# Substitutions in a minibinder against 6-carboxy-5,6,7,8-tetrahydropterin synthase, step by step

The target is a bacterial 6-carboxy-5,6,7,8-tetrahydropterin synthase.

Target sequence: MIIYQHFTFDAAHFLPHVPEGHKCRNLHGHTYHLTLYITGDVLEQEGWILDFSDLKAIVAPVIGMLDHTLLNNIEGLENPTAELLATWIWKKVKPLLPGLKKIELKETPSSGVIYEGE

Starting minibinder: SRELIRKLARLAERAAEAGDREGVEVALELLAFIIKKYREGEDLSADELMDEFFAEHPEWRAKFEKYMQ

Co-folded model of the target and the binder:
């Protein structure tokens, strides 16, 4: 059994290590779409793996670190590619949600990263 | 247990909104500590868990008192 929850945040970044002349070297922003996939035992009394309202409350501080920011100013995100951002998010969330199985992070409606904690 | 987790998550969110990055990191460390203790089957009260965490970090306890109220 896997449950999932969707989040959004708006952030700006630039990619300092792409080739000169590449447009992503310039400051630009995305509305990021983050989906967390969580597994665990279905609790006998409640019939859920966890309360979705608890899930949202636990993750909200991590979203708050990213939302309306310049990602390059965050320690560990000096080169904030979608892949490295996904890894950073995993490191913050996994200790709070040990059942975290996978994350999906989209920079656009059609492109993103799936990270499974390897 | 769930009430403590919710309260700590809200405290971390308030620290994030205030731009207090050290406060966010400490709150998330405390939250992760609490979650780990509950998964390990610890039967300590919220106060006992807080005392254990802040014994290693006495300077942080005062910082969070207003958020805990």
């Amino acid at each position: 059994m896997i449950i999932y929850q969707h989040f959004t945040f708006d952030a700006a970044h630039f990619l300092p290590h792409v080739p000169e002349g590449h447009k992503c070297r310039n400051l630009h922003g995305h509305t990021y779409h983050l989906t967390l996939y969580i597994t665990g035992d279905v609790l006998e009394q409640e019939g859920w793996i966890l309360d979705f309202s608890d899930l949202k409350a636990i993750v909200a501080p991590v979203i708050g670190m990213l939302d309306h920011t310049l990602l390059n100013n965050i320690e560990g995100l000096e080169n904030p590619t979608a892949e490295l951002l996904a890894t950073w998010i995993w490191k913050k969330v996994k200790p709070l949600l040990p059942g975290l199985k996978k994350i999906e992070l989209k920079e656009t409606p059609s492109s993103g990263v799936i990270y499974e904690g390897e | 247990s769930r009430e403590l987790i919710r309260k700590l998550a809200r405290l971390a969110e308030r620290a994030a909104e205030a731009g207090d990055r050290e406060g966010v990191e400490v709150a998330l460390e405390l939250l992760a500590f609490i979650i780990k203790k509950y998964r390990e089957g610890e039967d300590l009260s919220a106060d006992e868990l807080m005392d254990e965490f802040f014994a290693e970090h006495p300077e942080w306890r005062a910082k969070f008192e207003k958020y805990m109220q």

All structures and binding effects here are computed estimates, and only experiments could confirm them.

## Step 1: Leu4Asp and Val24Thr

Q: The starting design is the first parent. On binder helix 1, Leu4 has no steady target contact; on helix 2, Val24 packs against the target's Met65. What happens when they become Asp and Thr?

A: Predicted binding is improved, and this design becomes the parent. Thr24 still packs on Met65, and Asp4 touches nothing on the target. Elsewhere, binder Arg6 now reaches Ala57, Glu13 reaches Ala60, and the Arg21 side chain hydrogen-bonds to the backbone of Asn73. Both new residues are more polar, which may suit positions that are partly exposed, but the pair is not separated.

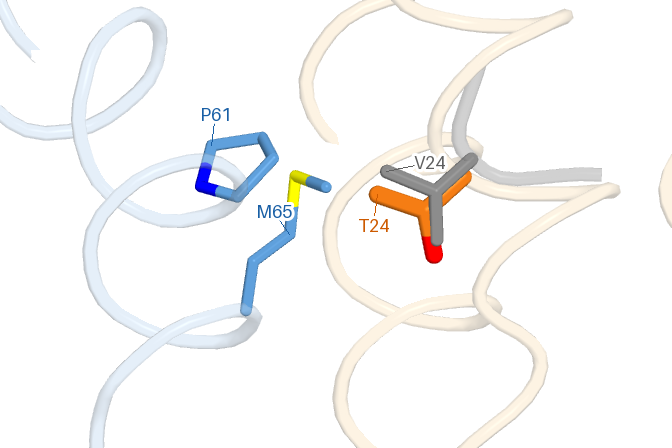
Close-up of Val24Thr near the target's Pro61 and Met65, with the old side chain in gray, the new one in orange and the target's residues in blue. The close-ups each come from a single predicted structure, whose polar contacts are dashed; the text goes by what most predictions agree on, which may be fewer bonds.

## Step 2: Ala16Pro, Thr24Val, Ile34Val and Ile35Val

Q: Binder Ala16 packs on the target's Gly64, Thr24 on Met65, and Ile35 on Leu96 and Pro98. Ile34 has no steady contact. Thr24Val restores the starting residue. How does the set fare?

A: The predicted effect is strongly negative, so the parent stays. The model finds no reliable placement for this variant, leaving no new contacts to read. Proline fits poorly inside a helix, so Ala16Pro is a likely contributor, though the four substitutions are not tested apart.

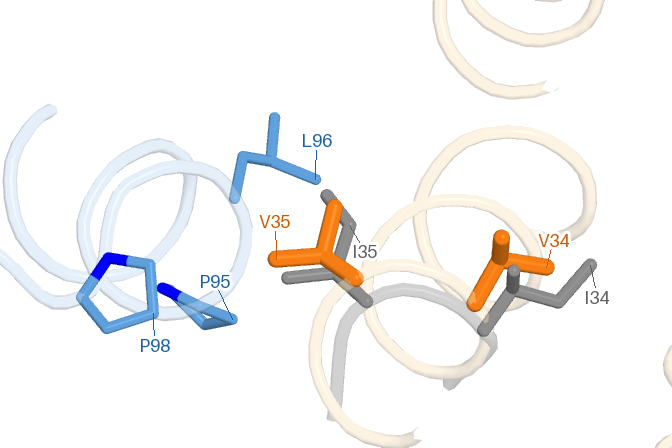
Close-up of Ile35Val and Ile34Val with the target's Pro95, Leu96 and Pro98.

## Step 3: Arg21Tyr and Ala32Tyr

Q: Both sites are on binder helix 2. The Arg21 side chain hydrogen-bonds to the backbone of the target's Asn73, and Ala32 packs on Pro95. Can tyrosine serve at both?

A: This variant ranks lower than the parent in predicted binding, and the parent is kept. Tyr21 swaps the Asn73 bond for a side-chain hydrogen bond to the backbone of Met65, and also packs on Met65. Tyr32 still packs on Pro95. These contacts look respectable and do not explain the drop; the added bulk may cost something they do not show.

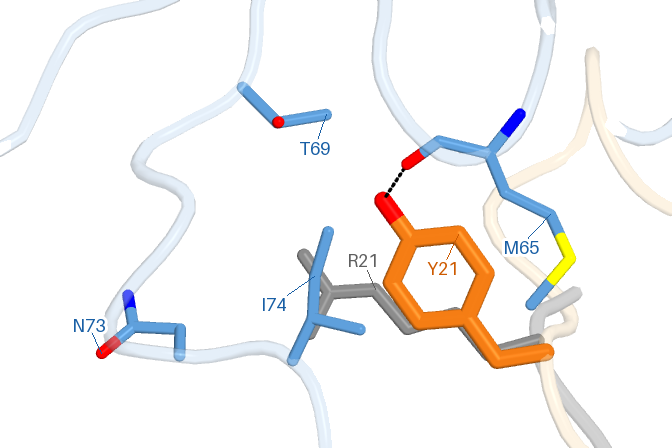
Close-up of Arg21Tyr with the target's Met65, Thr69, Asn73 and Ile74.

## Step 4: Ala9Tyr and Arg21Gln

Q: Binder Ala9, on helix 1, only grazes the target's Ala57, Ile58 and Pro61. Arg21 holds the backbone of Asn73. What do a large aromatic ring at 9 and an uncharged side chain at 21 do?

A: Predicted binding is reduced, and the parent is unchanged. Tyr9 packs on Ala57, Ile58 and Leu96, while Gln21 packs on Met65 and Ile74. Yet three other binder contacts vanish: Ile5 with Ile58, Leu31 with Leu96, and Ala32 with Pro95. Tyr9 is probably large enough to crowd out its neighbors.

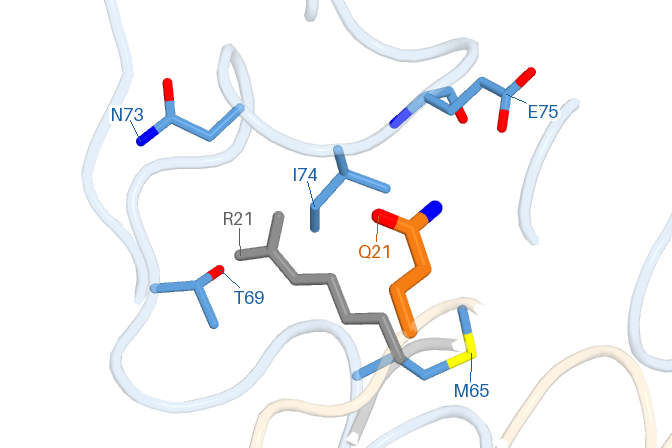
Close-up of Arg21Gln with the target's Met65, Thr69, Asn73, Ile74 and Glu75.

## Step 5: Ala12Leu, Glu13Phe, Arg21Met and Arg39Tyr

Q: In the parent, binder Ala12 packs on the target's Pro61, Glu13 on Ala60 and Pro61, and Arg39 on Pro98, with Arg21 bonded to the Asn73 backbone. What follows from four less polar or bulkier side chains?

A: The variant ranks far lower by prediction, and the parent carries on. Its docked position is too uncertain to yield contacts. Leu12 and Phe13 are both larger than what they replace, so crowding around Pro61 is plausible, but no single substitution can be blamed.

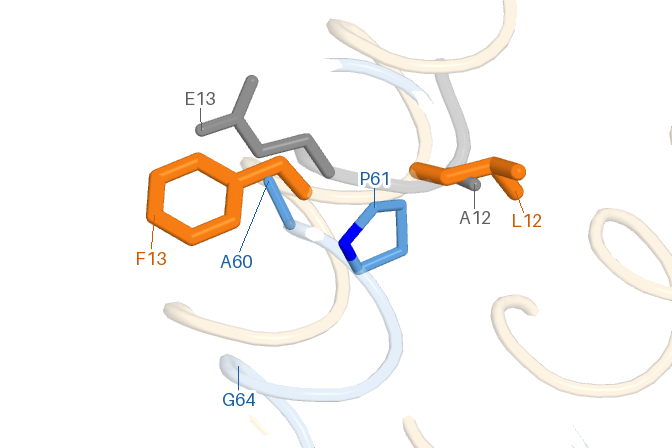
Close-up of Glu13Phe and Ala12Leu with the target's Ala60, Pro61 and Gly64.

## Step 6: Arg21Lys and Leu31Val

Q: Here the changes are modest. Arg21 keeps its positive charge as Lys, and Leu31, which packs on the target's Leu96 from binder helix 2, loses a little size. Is the parent matched?

A: No: the predicted effect is negative, and large. The parent remains in place. Lys21 still hydrogen-bonds through its side chain to the Asn73 backbone, and Val31 still packs on Leu96, so the contacts do not explain the fall. Valine's smaller side chain may fill the space by Leu96 less well.

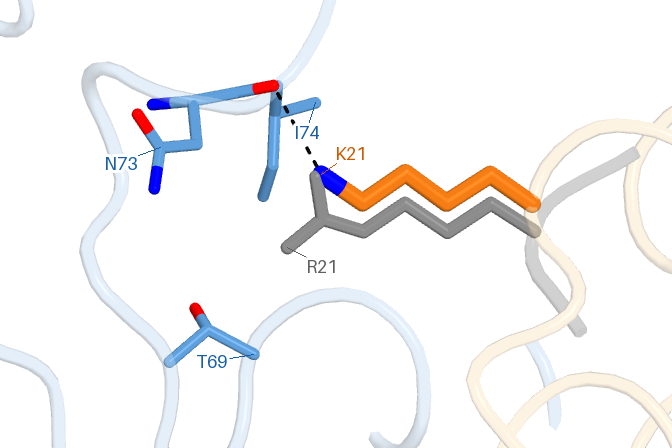
Close-up of Arg21Lys with the target's Thr69, Asn73 and Ile74.

## Step 7: Ile5Phe and Arg21Lys

Q: Lys21 appears again, now with a change on binder helix 1, where Ile5 packs on the target's Ile58. Does an aromatic ring do the same job?

A: Predicted binding is greatly reduced, and the parent holds. Phe5 still packs on Ile58 and Lys21 keeps its bond to the Asn73 backbone, but binder Arg6 no longer packs on Ala57. The bulkier Phe5 may disturb that neighbor. Since Lys21 is in both this set and the previous one, its share of either loss stays open.

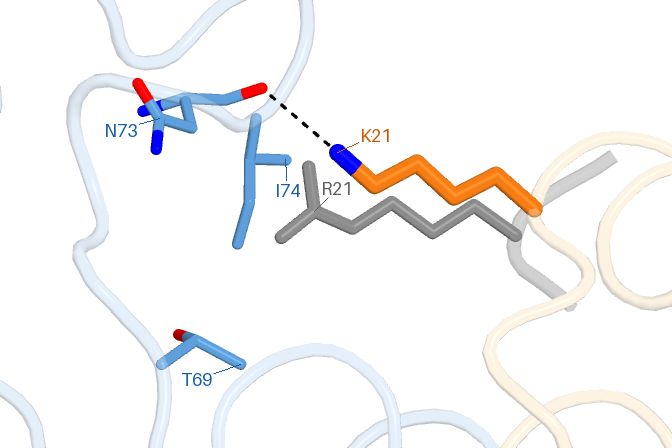
Close-up of Arg21Lys, in the variant with Ile5Phe, showing the target's Thr69, Asn73 and Ile74.

## Step 8: Arg2His, Ala9Asn, Glu13Tyr and Thr24Leu

Q: Binder Arg2 forms salt bridges with the target's Asp51 and Asp54 and packs on Asp54. Ala9 grazes Ala57, Ile58 and Pro61; Glu13 packs on Ala60 and Pro61; Thr24 packs on Met65. What if all four change?

A: The design falls far below the parent in predicted rank and is not carried forward. No dependable binding arrangement emerges. Histidine is mostly uncharged at neutral pH, so it is likely a weaker partner for two aspartates, though three other substitutions share the result.

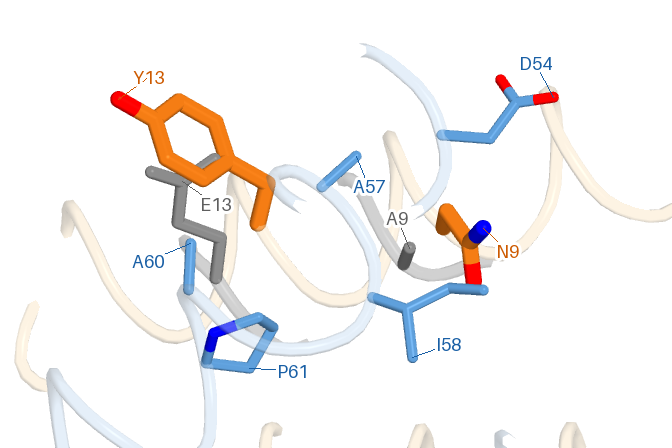
Close-up of Ala9Asn and Glu13Tyr with the target's Asp54, Ala57, Ile58, Ala60 and Pro61.

## Step 9: Arg2Lys and Leu28Phe

Q: Lys2 keeps the positive charge facing the target's Asp51 and Asp54. On binder helix 2, Leu28, which packs on Pro61, becomes a larger aromatic. Is that enough to hold the parent's level?

A: It is not: predicted binding is reduced by a wide margin, and the parent stands. The model gives no trustworthy pose. Because Lys2 preserves the charge, the extra size of Phe28 is a reasonable suspect, but the two are not separated.

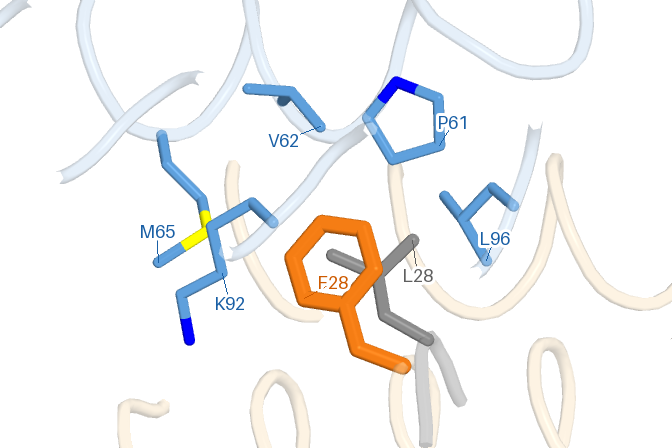
Close-up of Leu28Phe with the target's Pro61, Val62, Met65, Lys92 and Leu96.

## Step 10: Ala12Leu and Ala32Leu

Q: Two small binder residues that rest on prolines, Ala12 on the target's Pro61 and Ala32 on Pro95, both grow into leucine. Does more greasy surface help?

A: The predicted effect is heavily negative, and the parent is retained. The binding position is again unresolved. Both sites sit close to the target, so the likely problem is size rather than polarity, with either or both leucines responsible.

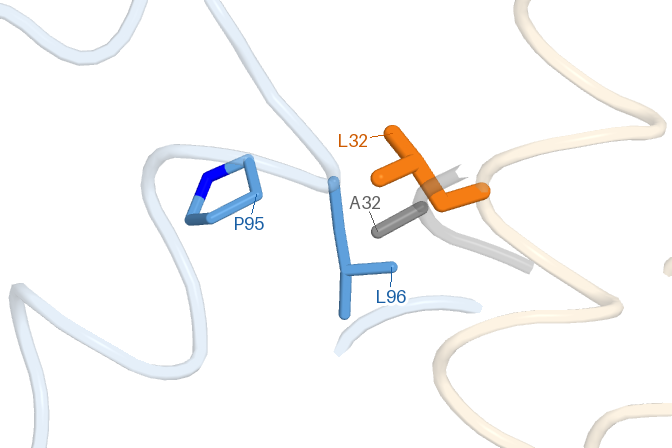
Close-up of Ala32Leu with the target's Pro95 and Leu96.

## Step 11: Arg21Glu and Glu25Asp

Q: Binder Arg21 bonds to the Asn73 backbone. One helical turn on, Glu25 packs on the target's Met65 and forms a salt bridge with Lys92. What do a reversed charge at 21 and a shorter acid at 25 bring?

A: This variant ranks higher in predicted binding and becomes the new parent. The Glu21 side chain hydrogen-bonds to the backbone of Glu75, and Asp25 keeps the Lys92 salt bridge while giving up Met65. Both acids lie near the like-charged Glu75, which should be unfavorable, so the contacts do not clearly account for the gain.

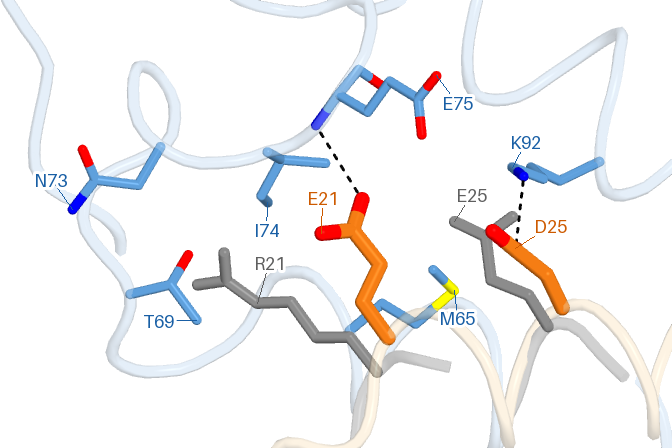
Close-up of Arg21Glu and Glu25Asp with the target's Met65, Thr69, Asn73, Ile74, Glu75 and Lys92.

## Step 12: Glu13Ala and Lys36Arg

Q: Binder Glu13 packs on the target's Ala60 and Pro61 without any polar partner there. Lys36, on helix 2, has no steady contact. Does trimming one and swapping the other's basic group matter?

A: Predicted binding is essentially unchanged, so the parent stays as it was. Ala13 keeps Pro61 and loses Ala60; Arg36 still touches nothing. The charge of Glu13 seems to do little for the interface, which fits its lack of a polar contact.

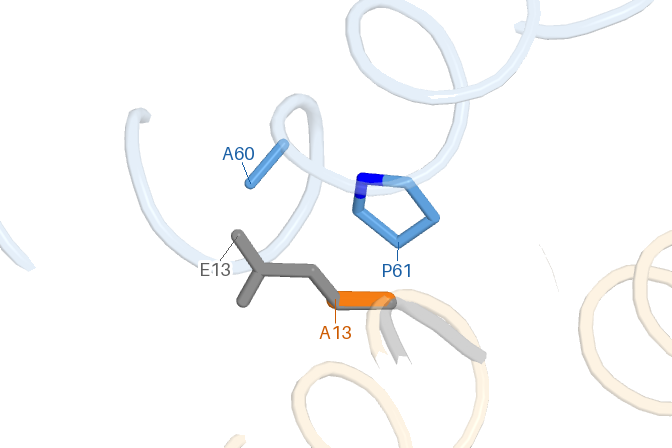
Close-up of Glu13Ala with the target's Ala60 and Pro61.

## Step 13: Ala12Leu, Ala16Asp, Ile35Lys and Arg39Lys

Q: In the parent, binder Ala12 packs on the target's Pro61, Ala16 on Gly64, Ile35 on Leu96 and Arg39 on Pro98. How does a set that adds bulk at 12 and charge at 16 and 35 perform?

A: It ranks far lower on predicted binding, and the parent is kept. No firm pose is available. A charged Lys35 is a poor match for greasy Leu96, although Val35 also sits in a losing set, so charge may not be the whole story at that position.

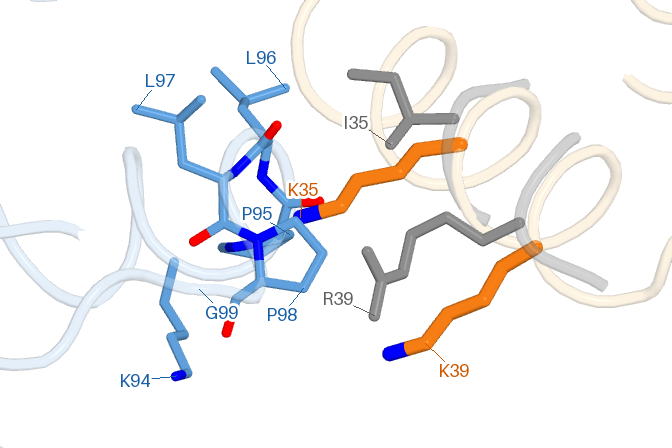
Close-up of Ile35Lys and Arg39Lys, the variant laid onto the earlier design's pose, with the target's Lys94, Pro95, Leu96, Leu97, Pro98 and Gly99.

## Step 14: Glu13Ala and Glu21His

Q: Glu13Ala returns, now beside a change at 21, where the binder's Glu21 bonds to the Glu75 backbone but sits near that residue's like charge. What does histidine do instead?

A: The prediction barely moves: binding is about the same, and the parent is not replaced. His21 packs on the target's Met65 and Ile74, Ala13 keeps Pro61, and Asp25 is no longer close to Glu75. Losing a hydrogen bond while easing the charge clash may roughly cancel out.

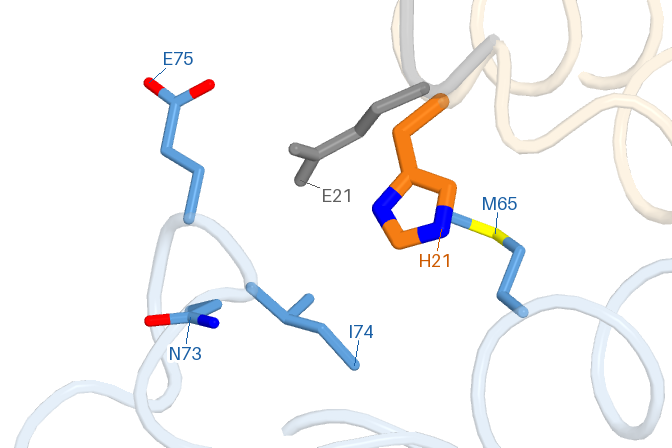
Close-up of Glu21His with the target's Met65, Asn73, Ile74 and Glu75.

## Step 15: Arg2Asn, Ile5Phe, Leu28Phe and Ile35Trp

Q: Binder Arg2 bridges the target's Asp51 and Asp54, while Ile5 packs on Ile58, Leu28 on Pro61 and Ile35 on Leu96. Can one uncharged polar residue and three aromatics take over?

A: Predicted binding is reduced drastically, and the parent persists. The model cannot place this variant with confidence. Asn2 lacks the charge for the salt bridges, and the three rings are bulkier than the residues they replace; either could contribute.

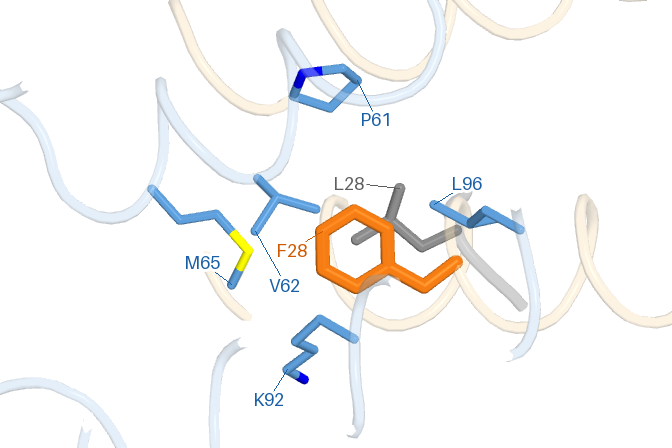
Close-up of Leu28Phe, the variant laid onto the earlier design's pose, with the target's Pro61, Val62, Met65, Lys92 and Leu96.

## Step 16: Arg2Ser, Arg6Phe, Ala16Gly and Leu28Phe

Q: Two binder arginines change together. Arg2 bridges Asp51 and Asp54; Arg6 bridges Asp54, hydrogen-bonds to Ser53 and packs on Asp54 and Ala57. Ala16 packs on the target's Gly64 and Leu28 on Pro61. What is left without them?

A: Very little, by prediction: the effect is strongly negative, and the parent does not change. No settled pose appears. With both positive charges gone, the target's aspartates probably lose their partners, though Phe28 and Gly16 come along too.

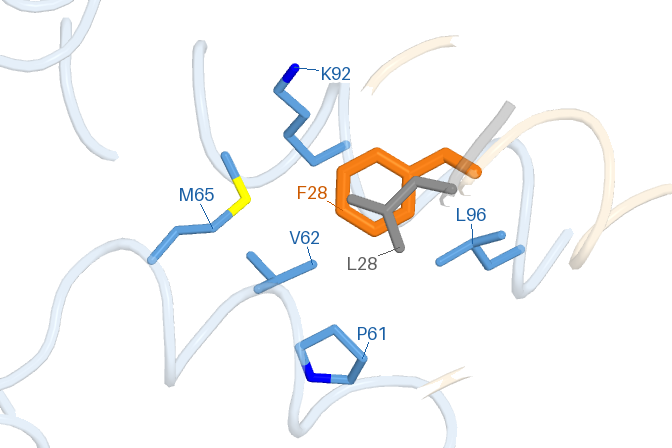
Close-up of Leu28Phe with the target's Pro61, Val62, Met65, Lys92 and Leu96.

## Step 17: Ala12Tyr, Glu21His, Thr24Tyr and Leu31Trp

Q: His21 is back, alongside three large aromatics. Binder Ala12 packs on the target's Pro61, Thr24 on Met65 and Leu31 on Leu96, and Glu21 bonds to the Glu75 backbone. Does the interface absorb them?

A: The variant ranks far below the parent in predicted binding and is set aside. Its pose is unreliable. His21 costs little in step 14, so the bulk of one or more aromatics is the likelier cause.

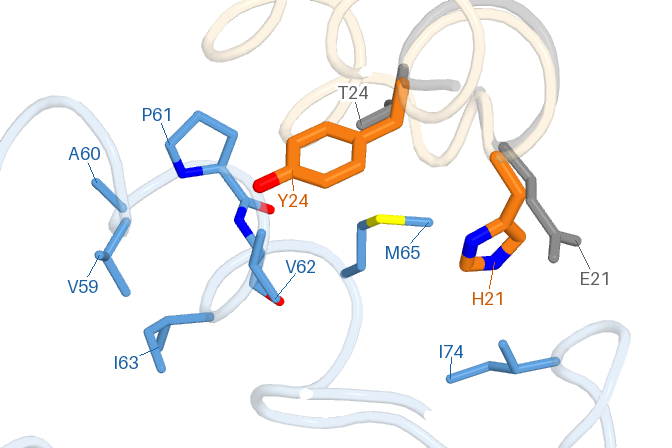
Close-up of Thr24Tyr and Glu21His, the variant laid onto the earlier design's pose, with the target's Val59, Ala60, Pro61, Val62, Ile63, Met65 and Ile74.

## Step 18: Leu11Gln, Glu13Ala, Glu21His and Gly23Ala

Q: The pair from step 14 is joined by two binder changes at sites without steady target contact, Leu11 on helix 1 and Gly23 on helix 2. Glu13 packs on the target's Ala60 and Pro61, and Glu21 bonds to the Glu75 backbone. Do the additions matter?

A: Predicted binding is improved, and this design becomes the parent. Ala13 packs on Pro61, His21 packs on Met65 and Ile74, and binder Leu28 gains Val62. Gln11 and Ala23 still touch nothing. As the step 14 pair alone is neutral, the gain seems to depend on one or both additions; a more polar residue at 11 may suit an exposed site.

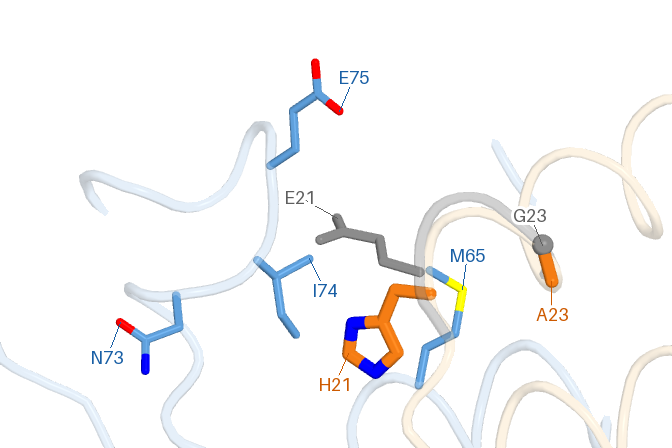
Close-up of Glu21His and Gly23Ala with the target's Met65, Asn73, Ile74 and Glu75.

## The overall best design

The step 18 design is the best overall, with predicted binding far above the starting design's. It combines the substitutions of steps 1, 11 and 18.

Final minibinder: SREDIRKLARQAARAAEAGDHEATDVALELLAFIIKKYREGEDLSADELMDEFFAEHPEWRAKFEKYMQ

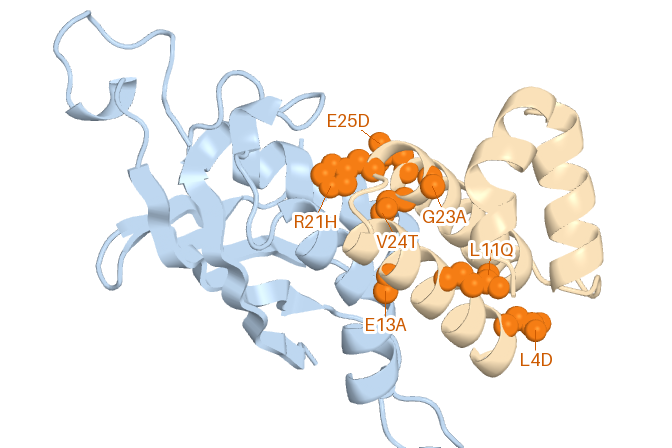
The whole final complex, with the target in pale blue, the binder in pale orange, and the side chains that differ from the start as orange spheres.

## What this target wants from a binder

The predictions favor positive charge at one end of the site. Binder Arg2 and Arg6 face the target's Asp51, Ser53 and Asp54, and every set that replaces either one fares far worse, even with lysine at 2, though always in company with other changes. At Lys92, an acid suits: Glu25 and Asp25 both form the salt bridge.

Between these, the need is for fitted, greasy side chains. Ile5 meets Ile58, Leu28 meets Pro61 and Val62, and Leu31 and Ile35 meet Leu96. No replacement tried at these four positions appears in a winning set. Small residues are favored at 9, 12, 16 and 32, beside Ala57, Pro61, Gly64 and Pro95; larger ones there appear only in losing sets. Arg39, against Pro98, is also best left alone on this evidence.

Position 13 tolerates alanine, and 24 does well as threonine on Met65. Position 21 is more flexible: arginine, glutamate and histidine all occur in parents, while lysine, glutamine, methionine and tyrosine occur only in losing sets.

The main things to avoid are added bulk, especially aromatics, along the packed helix faces, and loss of the arginines facing the aspartates. Polar changes away from the contacts, such as Leu4Asp and Leu11Gln, accompany gains, but neither is tested alone.